The target was a heavy-metal-associated domain-containing protein from Gammaproteobacteria, and the sequence used may represent one domain of it.

Target sequence: MQHFDLKGLTCGHCVRAVTDAIKKLDENAEVDINLATGKMTVVSELPATEIVKAVFAEGYEAYEVK

The binding site spanned a helix and the neighbouring strands and loops. The binder was an antibody Fv, numbered sequentially along each chain. Its residues are marked HC (heavy chain) or LC (light chain), and unmarked residues belong to the target.

Starting design: VH: QVQLQQPGAEVVKPGASVRLSCKASGYTSTEYSMNWVKQRPGQGLEWIGNIYPFLDIVNHNEKFKSKATLTADTSSSTAYMQLSSLTSDDSAVYYCARAEYGDNPFEYWGQGTTLTVSS VL: DVQMTQSPASLSVSVGETVTITCRASENINNRLAWYQQKQGKSPQLLVYAASNLAAGVPSRFSGSGSGTQYSLKINSLQSEDFGSYYCQHTGLKSSTFGSGTKLEIK

Folding the sequences together gives this model.
Amino acid sequence: MQHFDLKGLTCGHCVRAVTDAIKKLDENAEVDINLATGKMTVVSELPATEIVKAVFAEGYEAYEVK
Amino acid sequence: QVQLQQPGAEVVKPGASVRLSCKASGYTSTEYSMNWVKQRPGQGLEWIGNIYPFLDIVNHNEKFKSKATLTADTSSSTAYMQLSSLTSDDSAVYYCARAEYGDNPFEYWGQGTTLTVSS
Amino acid sequence: DVQMTQSPASLSVSVGETVTITCRASENINNRLAWYQQKQGKSPQLLVYAASNLAAGVPSRFSGSGSGTQYSLKINSLQSEDFGSYYCQHTGLKSSTFGSGTKLEIK
Repeated sequence: MQHFDLKGLTCGHCVRAVTDAIKKLDENAEVDINLATGKMTVVSELPATEIVKAVFAEGYEAYEVK
Repeated sequence: QVQLQQPGAEVVKPGASVRLSCKASGYTSTEYSMNWVKQRPGQGLEWIGNIYPFLDIVNHNEKFKSKATLTADTSSSTAYMQLSSLTSDDSAVYYCARAEYGDNPFEYWGQGTTLTVSS
Repeated sequence: DVQMTQSPASLSVSVGETVTITCRASENINNRLAWYQQKQGKSPQLLVYAASNLAAGVPSRFSGSGSGTQYSLKINSLQSEDFGSYYCQHTGLKSSTFGSGTKLEIK
């Protein structure tokens, strides 16, 4: 399970956009985003860098919490 | 402390290309952008573009998209900007500036390279 | 791309005065706004980030405020070392834009 801090998300549309972007790369990914806290967890075979790139492509920032 | 080192001056002929360097030293994270900023004498700051070396992503100000090529060598902690087809309009001070991926302020600045394009 | 309109272009003021510099963005930038000071012949230095947070080592006479499209930098009780140029900046992920600058000069 990979943990990320998200920045730039302000609405549910943003949550859906990020979730869809990750699932486009791994349709079996489990993505949970808490909009109020900006926390995201991802269960996926994708490297953290690919998840960060997918979020960046949607116009938002993701920071891996190690 | 993070320090960004740039050559002080470069003199080049019109029509040539030049590659400007920006070497980071001190403690640095891998999650950052390196930014390039142009300033003509007596004028304001103009953002050229950035590179996210750990993501291999480059963004440009549209004005500089065909003028500037941004690269980085993470093993040497050095960012590069190549400026092509140089004209007198390219004569300026060029800064590199580092932003942490988070809040994206330009927290660390190089001292700038003064580029002179002259016959 | 976001356009940044900074005013005034210059100010002539005395030590001890209070100064306000404003910056207007062409669209909501969600507090992704920084302020920089540049002394003659030197590189810029960060003063304020995320609209209102003072950078480390910046004197408390500096403050940033605003939200949405309207932002301000305030300098209370101006000191002689505060003269120079000031720039606002939209700090976007994929692009960035500086304001045109404000030159702060001794009266």

All structures and binding effects reported here were computed, not measured. Each round modified the baseline, the best design up to that point, and was compared with it.

Initially, HC Y52, HC L55 and HC I57 of CDR-H2 covered helix residues V52, K53 and F56. CDR-H3 reached K7, E61 and Y63, while the light chain met F56, A57 and E61.

## Round 1: HC N59K

HC N59K, in CDR-H2, ranked far worse and was dropped. The asparagine had only grazed F56, and with lysine no reliable pose was obtained. A long, charged side chain may fit poorly beside this aromatic ring, but the cause could not be traced.

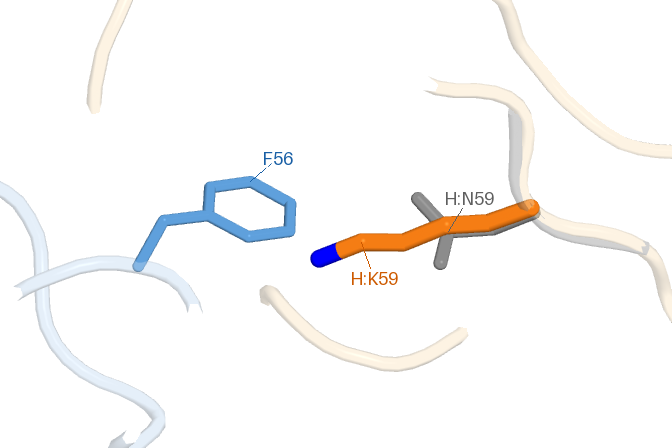
HC N59K near F56, overlaid on the earlier pose; in the close-ups, old side chains are gray, new ones orange and target residues blue. The close-ups each come from a single predicted structure, whose polar contacts are dashed; a bond that most other predictions lack is treated as absent in the text.

## Round 2: HC E31R

HC E31R, in CDR-H1, was predicted to strengthen binding and became the baseline. The glutamate had lain loosely by Y63 and E64. Arginine rested against D5 and Y63, forming a salt bridge with D5 and a backbone hydrogen bond with K7. A positive charge probably suited these acidic surroundings better. The pose also shifted, taking HC L55 from K53 toward E61 and Y63.

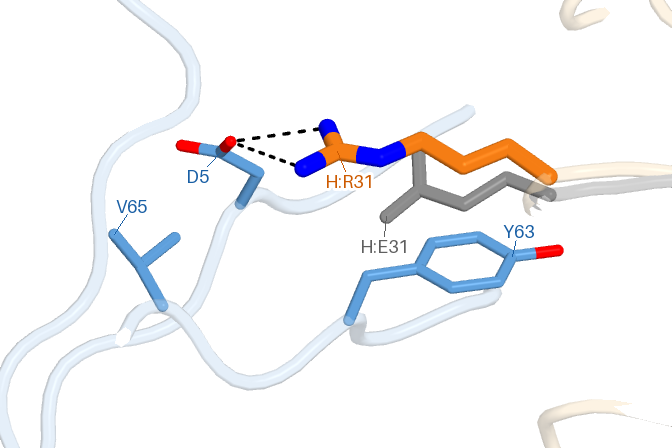
HC E31R with D5, Y63 and V65, the old binder overlaid on the new pose.

## Round 3: HC R31E, LC L93V

Combining HC R31E with LC L93V gave a design that ranked worse, and neither was kept. The restored glutamate touched Y63 but gave up the D5 salt bridge, and the pose moved. In CDR-L3, the shorter valine retained F56, G59 and E61 but lost Y60. Reversing the previous gain was the likelier cause, although the effects were not separated.

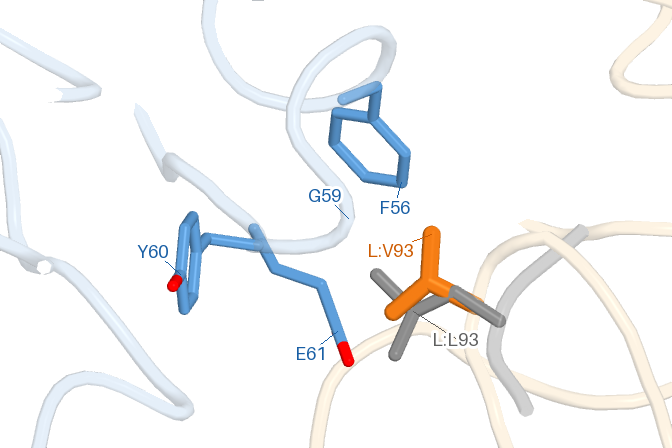
LC L93V with F56, G59, Y60 and E61.

## Round 4: HC T30G, HC A99R, LC L93V

HC T30G, HC A99R and LC L93V together ranked better, and all were carried forward. In CDR-H3, HC R99 formed a salt bridge with E61, where alanine had made no stable contact. HC G30 remained marginal to Y63, as threonine had been, and LC V93 kept the leucine's partners. HC Y101 also gained contact with K7 and a hydrogen bond to the L6 backbone. The new charge pair was a plausible contributor, but no substitution could be credited individually.

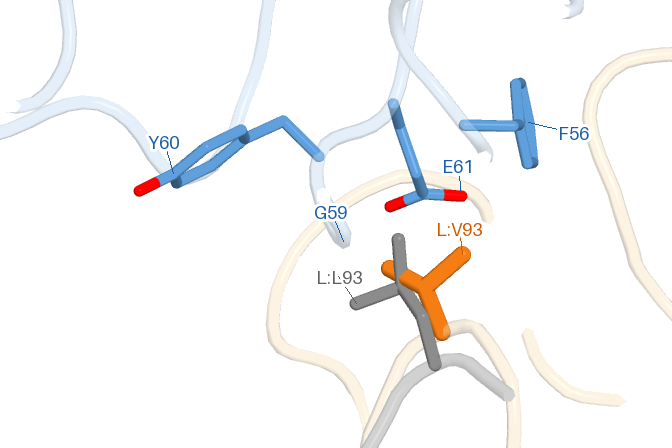
LC L93V beside F56, G59, Y60 and E61.

## Round 5: HC Y32F, HC I57V, HC Y101F

The set HC Y32F, HC I57V and HC Y101F was predicted to weaken binding and was discarded. HC F32 gained a backbone hydrogen bond with Y63, which the tyrosine had only brushed. HC V57 held K53 but no longer reached F56. HC F101, lacking a hydroxyl, lost the bond to L6 while adding contact with D5. Either loss may have outweighed the gains.

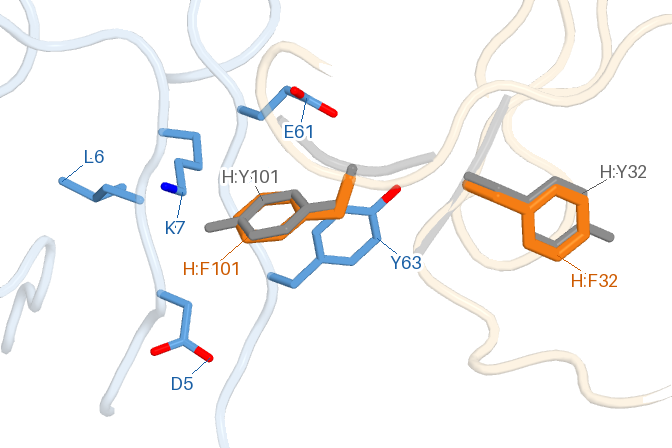
HC Y101F and HC Y32F with D5, L6, K7, E61 and Y63.

## Round 6: HC R31Y, HC R99A

With HC R31Y and HC R99A, the design ranked far worse, so the baseline stood. The salt bridges to D5 and E61 both disappeared. In a shifted pose, HC Y31 lay against T49 and V52, and HC A99 had no lasting partner. A new salt bridge between HC D103 and K7 did not compensate, suggesting that at least one arginine was important.

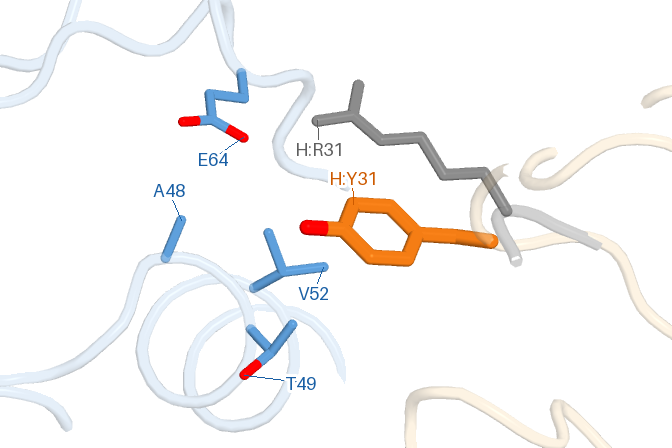
HC R31Y with A48, T49, V52 and E64, the old binder overlaid on the new pose.

## Round 7: HC R31Q

HC R31Q alone was predicted to weaken binding greatly and was rejected. Glutamine kept the contact with Y63 but lost D5, and HC L55 came away from F56 and Y63. Since a fairly long but neutral side chain did not suffice, the arginine's charge probably mattered.

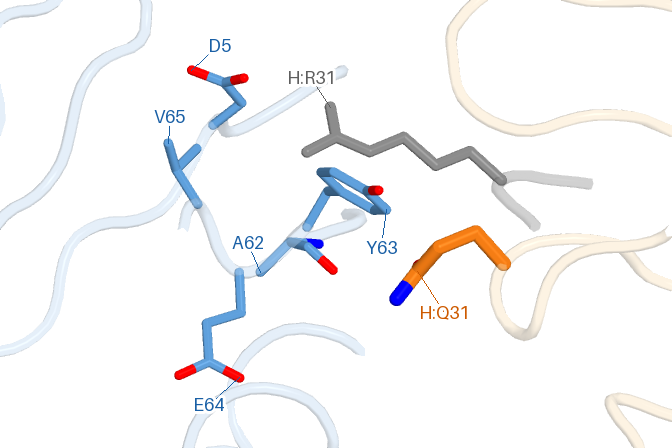
HC R31Q with D5, A62, Y63, E64 and V65.

## Round 8: HC Y52I, HC L55E

The CDR-H2 pair HC Y52I and HC L55E ranked far worse and was not retained. The tyrosine had rested on F56, and the leucine on V52, F56 and Y63. The variant could not be placed dependably on the target. Removing an aromatic ring or pushing a carboxylate into this hydrophobic patch could each have been responsible.

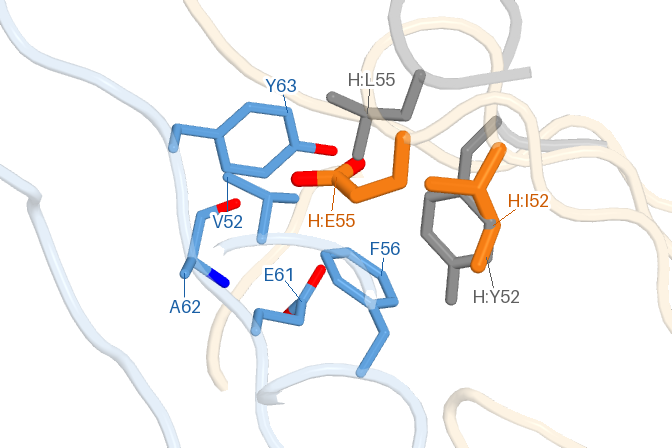
HC L55E and HC Y52I with V52, F56, E61, A62 and Y63, overlaid on the earlier pose.

## Round 9: HC Y101W

HC Y101W ranked better and entered the baseline. The tyrosine had contacted K7, E61 and Y63 and hydrogen-bonded to the L6 backbone. Tryptophan gave up that bond but kept the other contacts and spread over D5 and L6. Its broader ring probably covered the strand surface more fully.

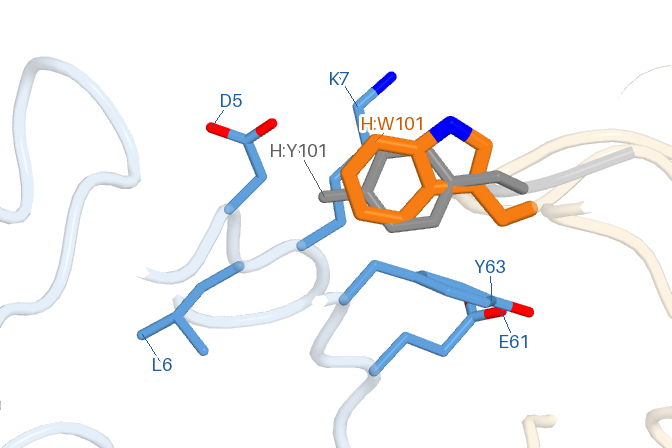
HC Y101W with D5, L6, K7, E61 and Y63.

## Round 10: HC Y52F, HC I57T, LC V93I

Introducing HC Y52F, HC I57T and LC V93I was predicted to weaken binding sharply, and none was kept. HC F52 still met F56, but HC T57 lost K53, and LC I93 lost G59 and Y60. The pose shifted, separating HC R31 from D5 and Y63. These modest changes thus appeared to disturb an anchor elsewhere, though which of them did so was unresolved.

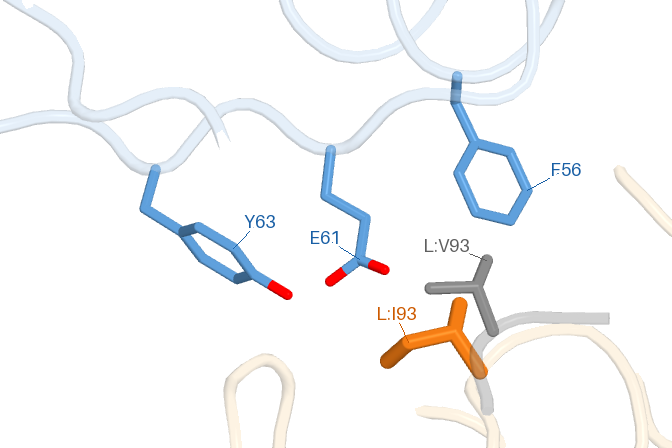
LC V93I with F56, E61 and Y63, the old binder overlaid on the new pose.

## Round 11: LC V93A, LC K94R

LC V93A with LC K94R was predicted to strengthen binding, and the pair was adopted. Alanine kept F56, Y60 and E61 while releasing G59. The lysine had hydrogen-bonded to the backbone of A57, whereas arginine bonded to that of F56. HC Y52 also gained a hydrogen bond to E61. CDR-L3 may have seated more closely at the end of the helix, through either substitution or both.

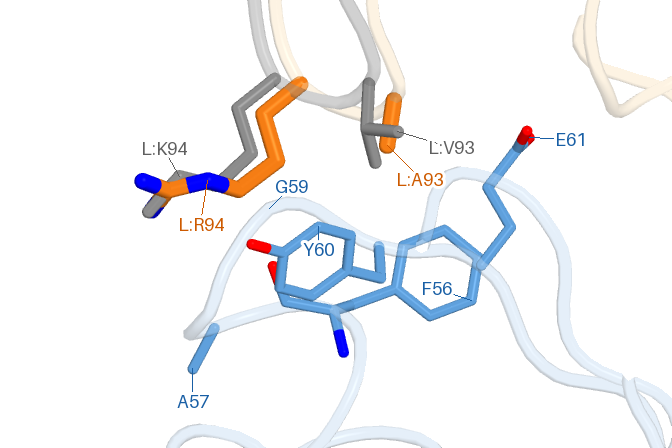
LC V93A and LC K94R with F56, A57, G59, Y60 and E61.

## Round 12: LC A93L

LC A93L ranked worse, and alanine was retained. Leucine regained G59, but the bond from HC Y52 to E61 and the contact of HC L55 with F56 were lost. In this background, extra bulk seemed to cost the heavy chain more than it gained locally.

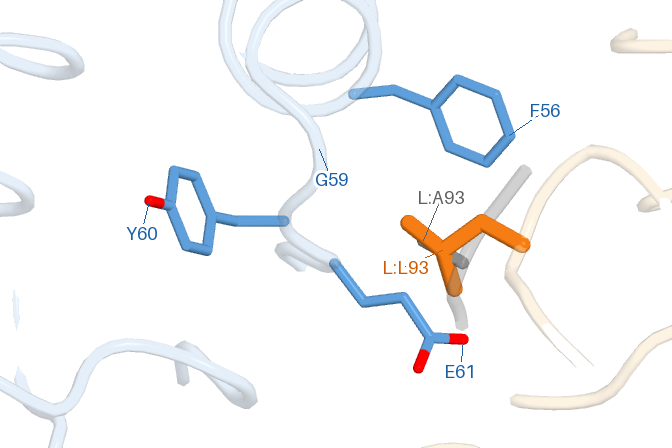
LC A93L with F56, G59, Y60 and E61.

## Round 13: LC R32H

LC R32H, in CDR-L1, was predicted to weaken binding and was set aside. The arginine had formed a salt bridge with E61, whereas histidine made no persistent contact. The bond from HC Y52 to E61 also vanished. Being shorter and mostly neutral, histidine was probably a poor partner for the glutamate.

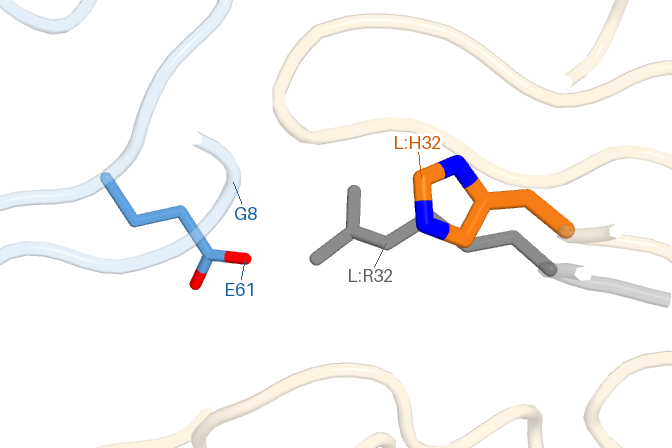
LC R32H with G8 and E61.

## Round 14: HC Y32R, HC I57T, HC G102E

The combination of HC Y32R, HC I57T and HC G102E ranked far worse and was abandoned. In the baseline, HC Y32 and HC G102 made backbone hydrogen bonds with Y63 and E61, respectively, and HC I57 covered K53 and F56. The variant yielded no credible pose. Repulsion between HC E102 and E61 was one possibility, but the other substitutions could also have contributed.

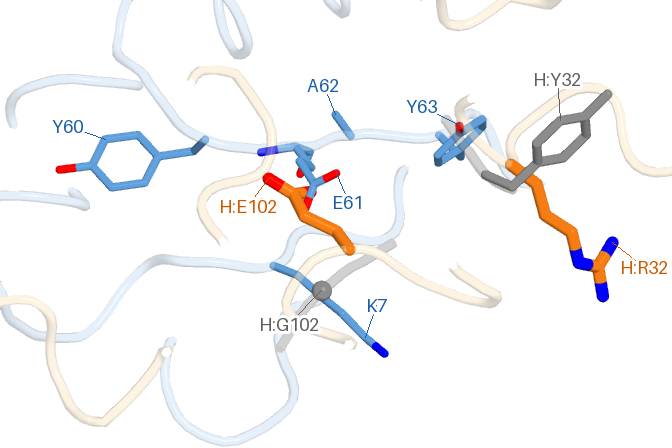
HC G102E and HC Y32R with K7, Y60, E61, A62 and Y63, overlaid on the earlier pose.

## Round 15: HC R31S

HC R31S was predicted to weaken binding severely, so arginine stayed. No trustworthy pose remained once the residue contacting D5 and Y63 was replaced. Serine has neither the reach nor the charge of arginine, and the result agreed with the other replacements at this position.

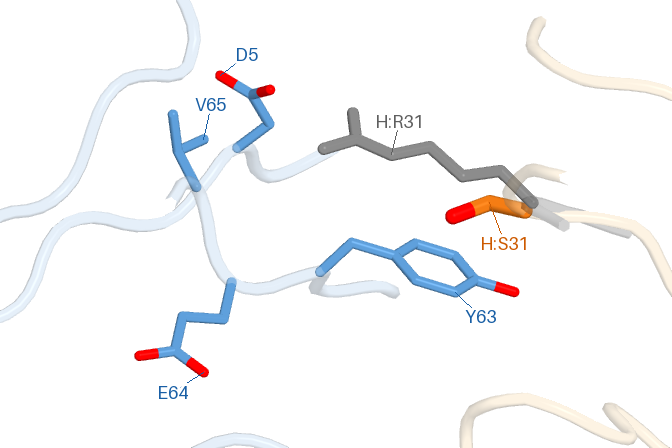
HC R31S with D5, Y63, E64 and V65, overlaid on the earlier pose.

## Round 16: HC W101E

HC W101E ranked about the same, leaving the baseline unchanged. Glutamate lost D5, L6 and E61, but kept K7 and Y63 and formed a salt bridge with K7. LC R32 gained a hydrogen bond to the G8 backbone. These gains apparently offset the smaller coverage and the loss of the bonds from HC Y32 to Y63 and HC Y52 to E61, so neither bond appeared essential.

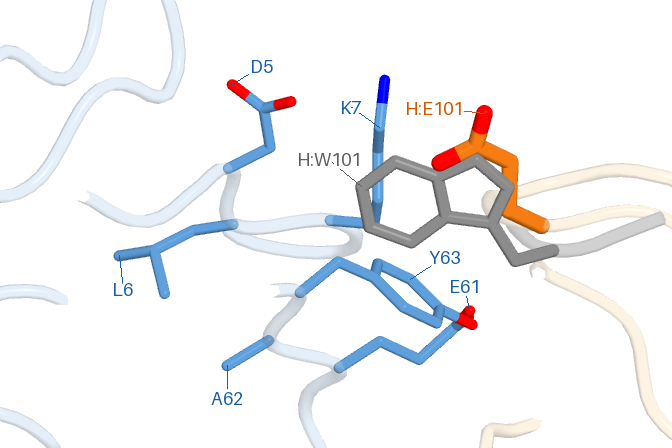
HC W101E with D5, L6, K7, E61, A62 and Y63.

## Round 17: HC G102R

HC G102R ranked far worse and was not adopted. The glycine's backbone hydrogen bond with E61 gave way to one with K7, and HC Y52 lost its bond to E61. These contacts did not fully explain so large a drop. As the variant carrying glutamate here had also fared badly, the loop may need glycine's small size or flexibility.

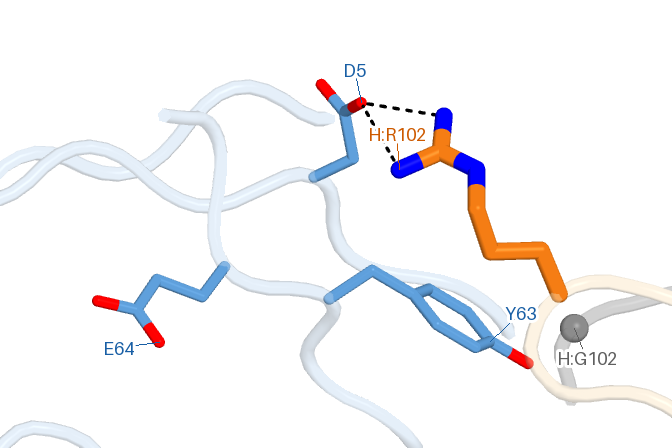
HC G102R with D5, Y63 and E64, the old binder overlaid on the new pose.

## Overall result

The best design came from round 11. It ranked far better than the start and had a confidently predicted interface. Its substitutions were HC T30G, HC E31R, HC A99R, HC Y101W, LC L93A and LC K94R.

Final design: VH: QVQLQQPGAEVVKPGASVRLSCKASGYTSGRYSMNWVKQRPGQGLEWIGNIYPFLDIVNHNEKFKSKATLTADTSSSTAYMQLSSLTSDDSAVYYCARREWGDNPFEYWGQGTTLTVSS VL: DVQMTQSPASLSVSVGETVTITCRASENINNRLAWYQQKQGKSPQLLVYAASNLAAGVPSRFSGSGSGTQYSLKINSLQSEDFGSYYCQHTGARSSTFGSGTKLEIK

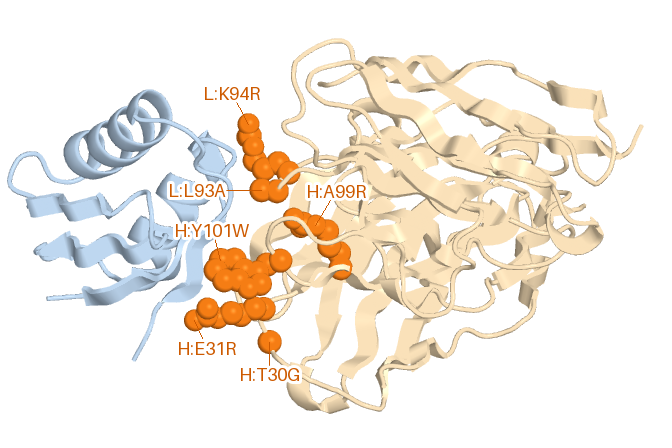
The final complex, with the target in pale blue, the binder in pale orange and side chains that differ from the start as orange spheres.

The predictions favored positive charge opposite the target's acidic strand residues. The clearest case was HC R31, which paired with D5 and lay against Y63. E61 was met by LC R32 and HC R99, although the latter was never tested alone. HC 101 was best served by a broad tryptophan across the strands, or about equally by a glutamate paired with K7.

Around F56, the favored designs kept aromatic and hydrophobic side chains at HC Y52, HC L55 and HC I57, with a small alanine at LC 93 and arginine at LC 94 bonding to the target backbone. The predictions argued against neutral or acidic residues at HC 31, histidine at LC 32, leucine in place of LC A93, lysine at HC 59 and large charged replacements for HC G102. Less certainly, they also disfavored polar substitutions in the CDR-H2 patch covering the helix.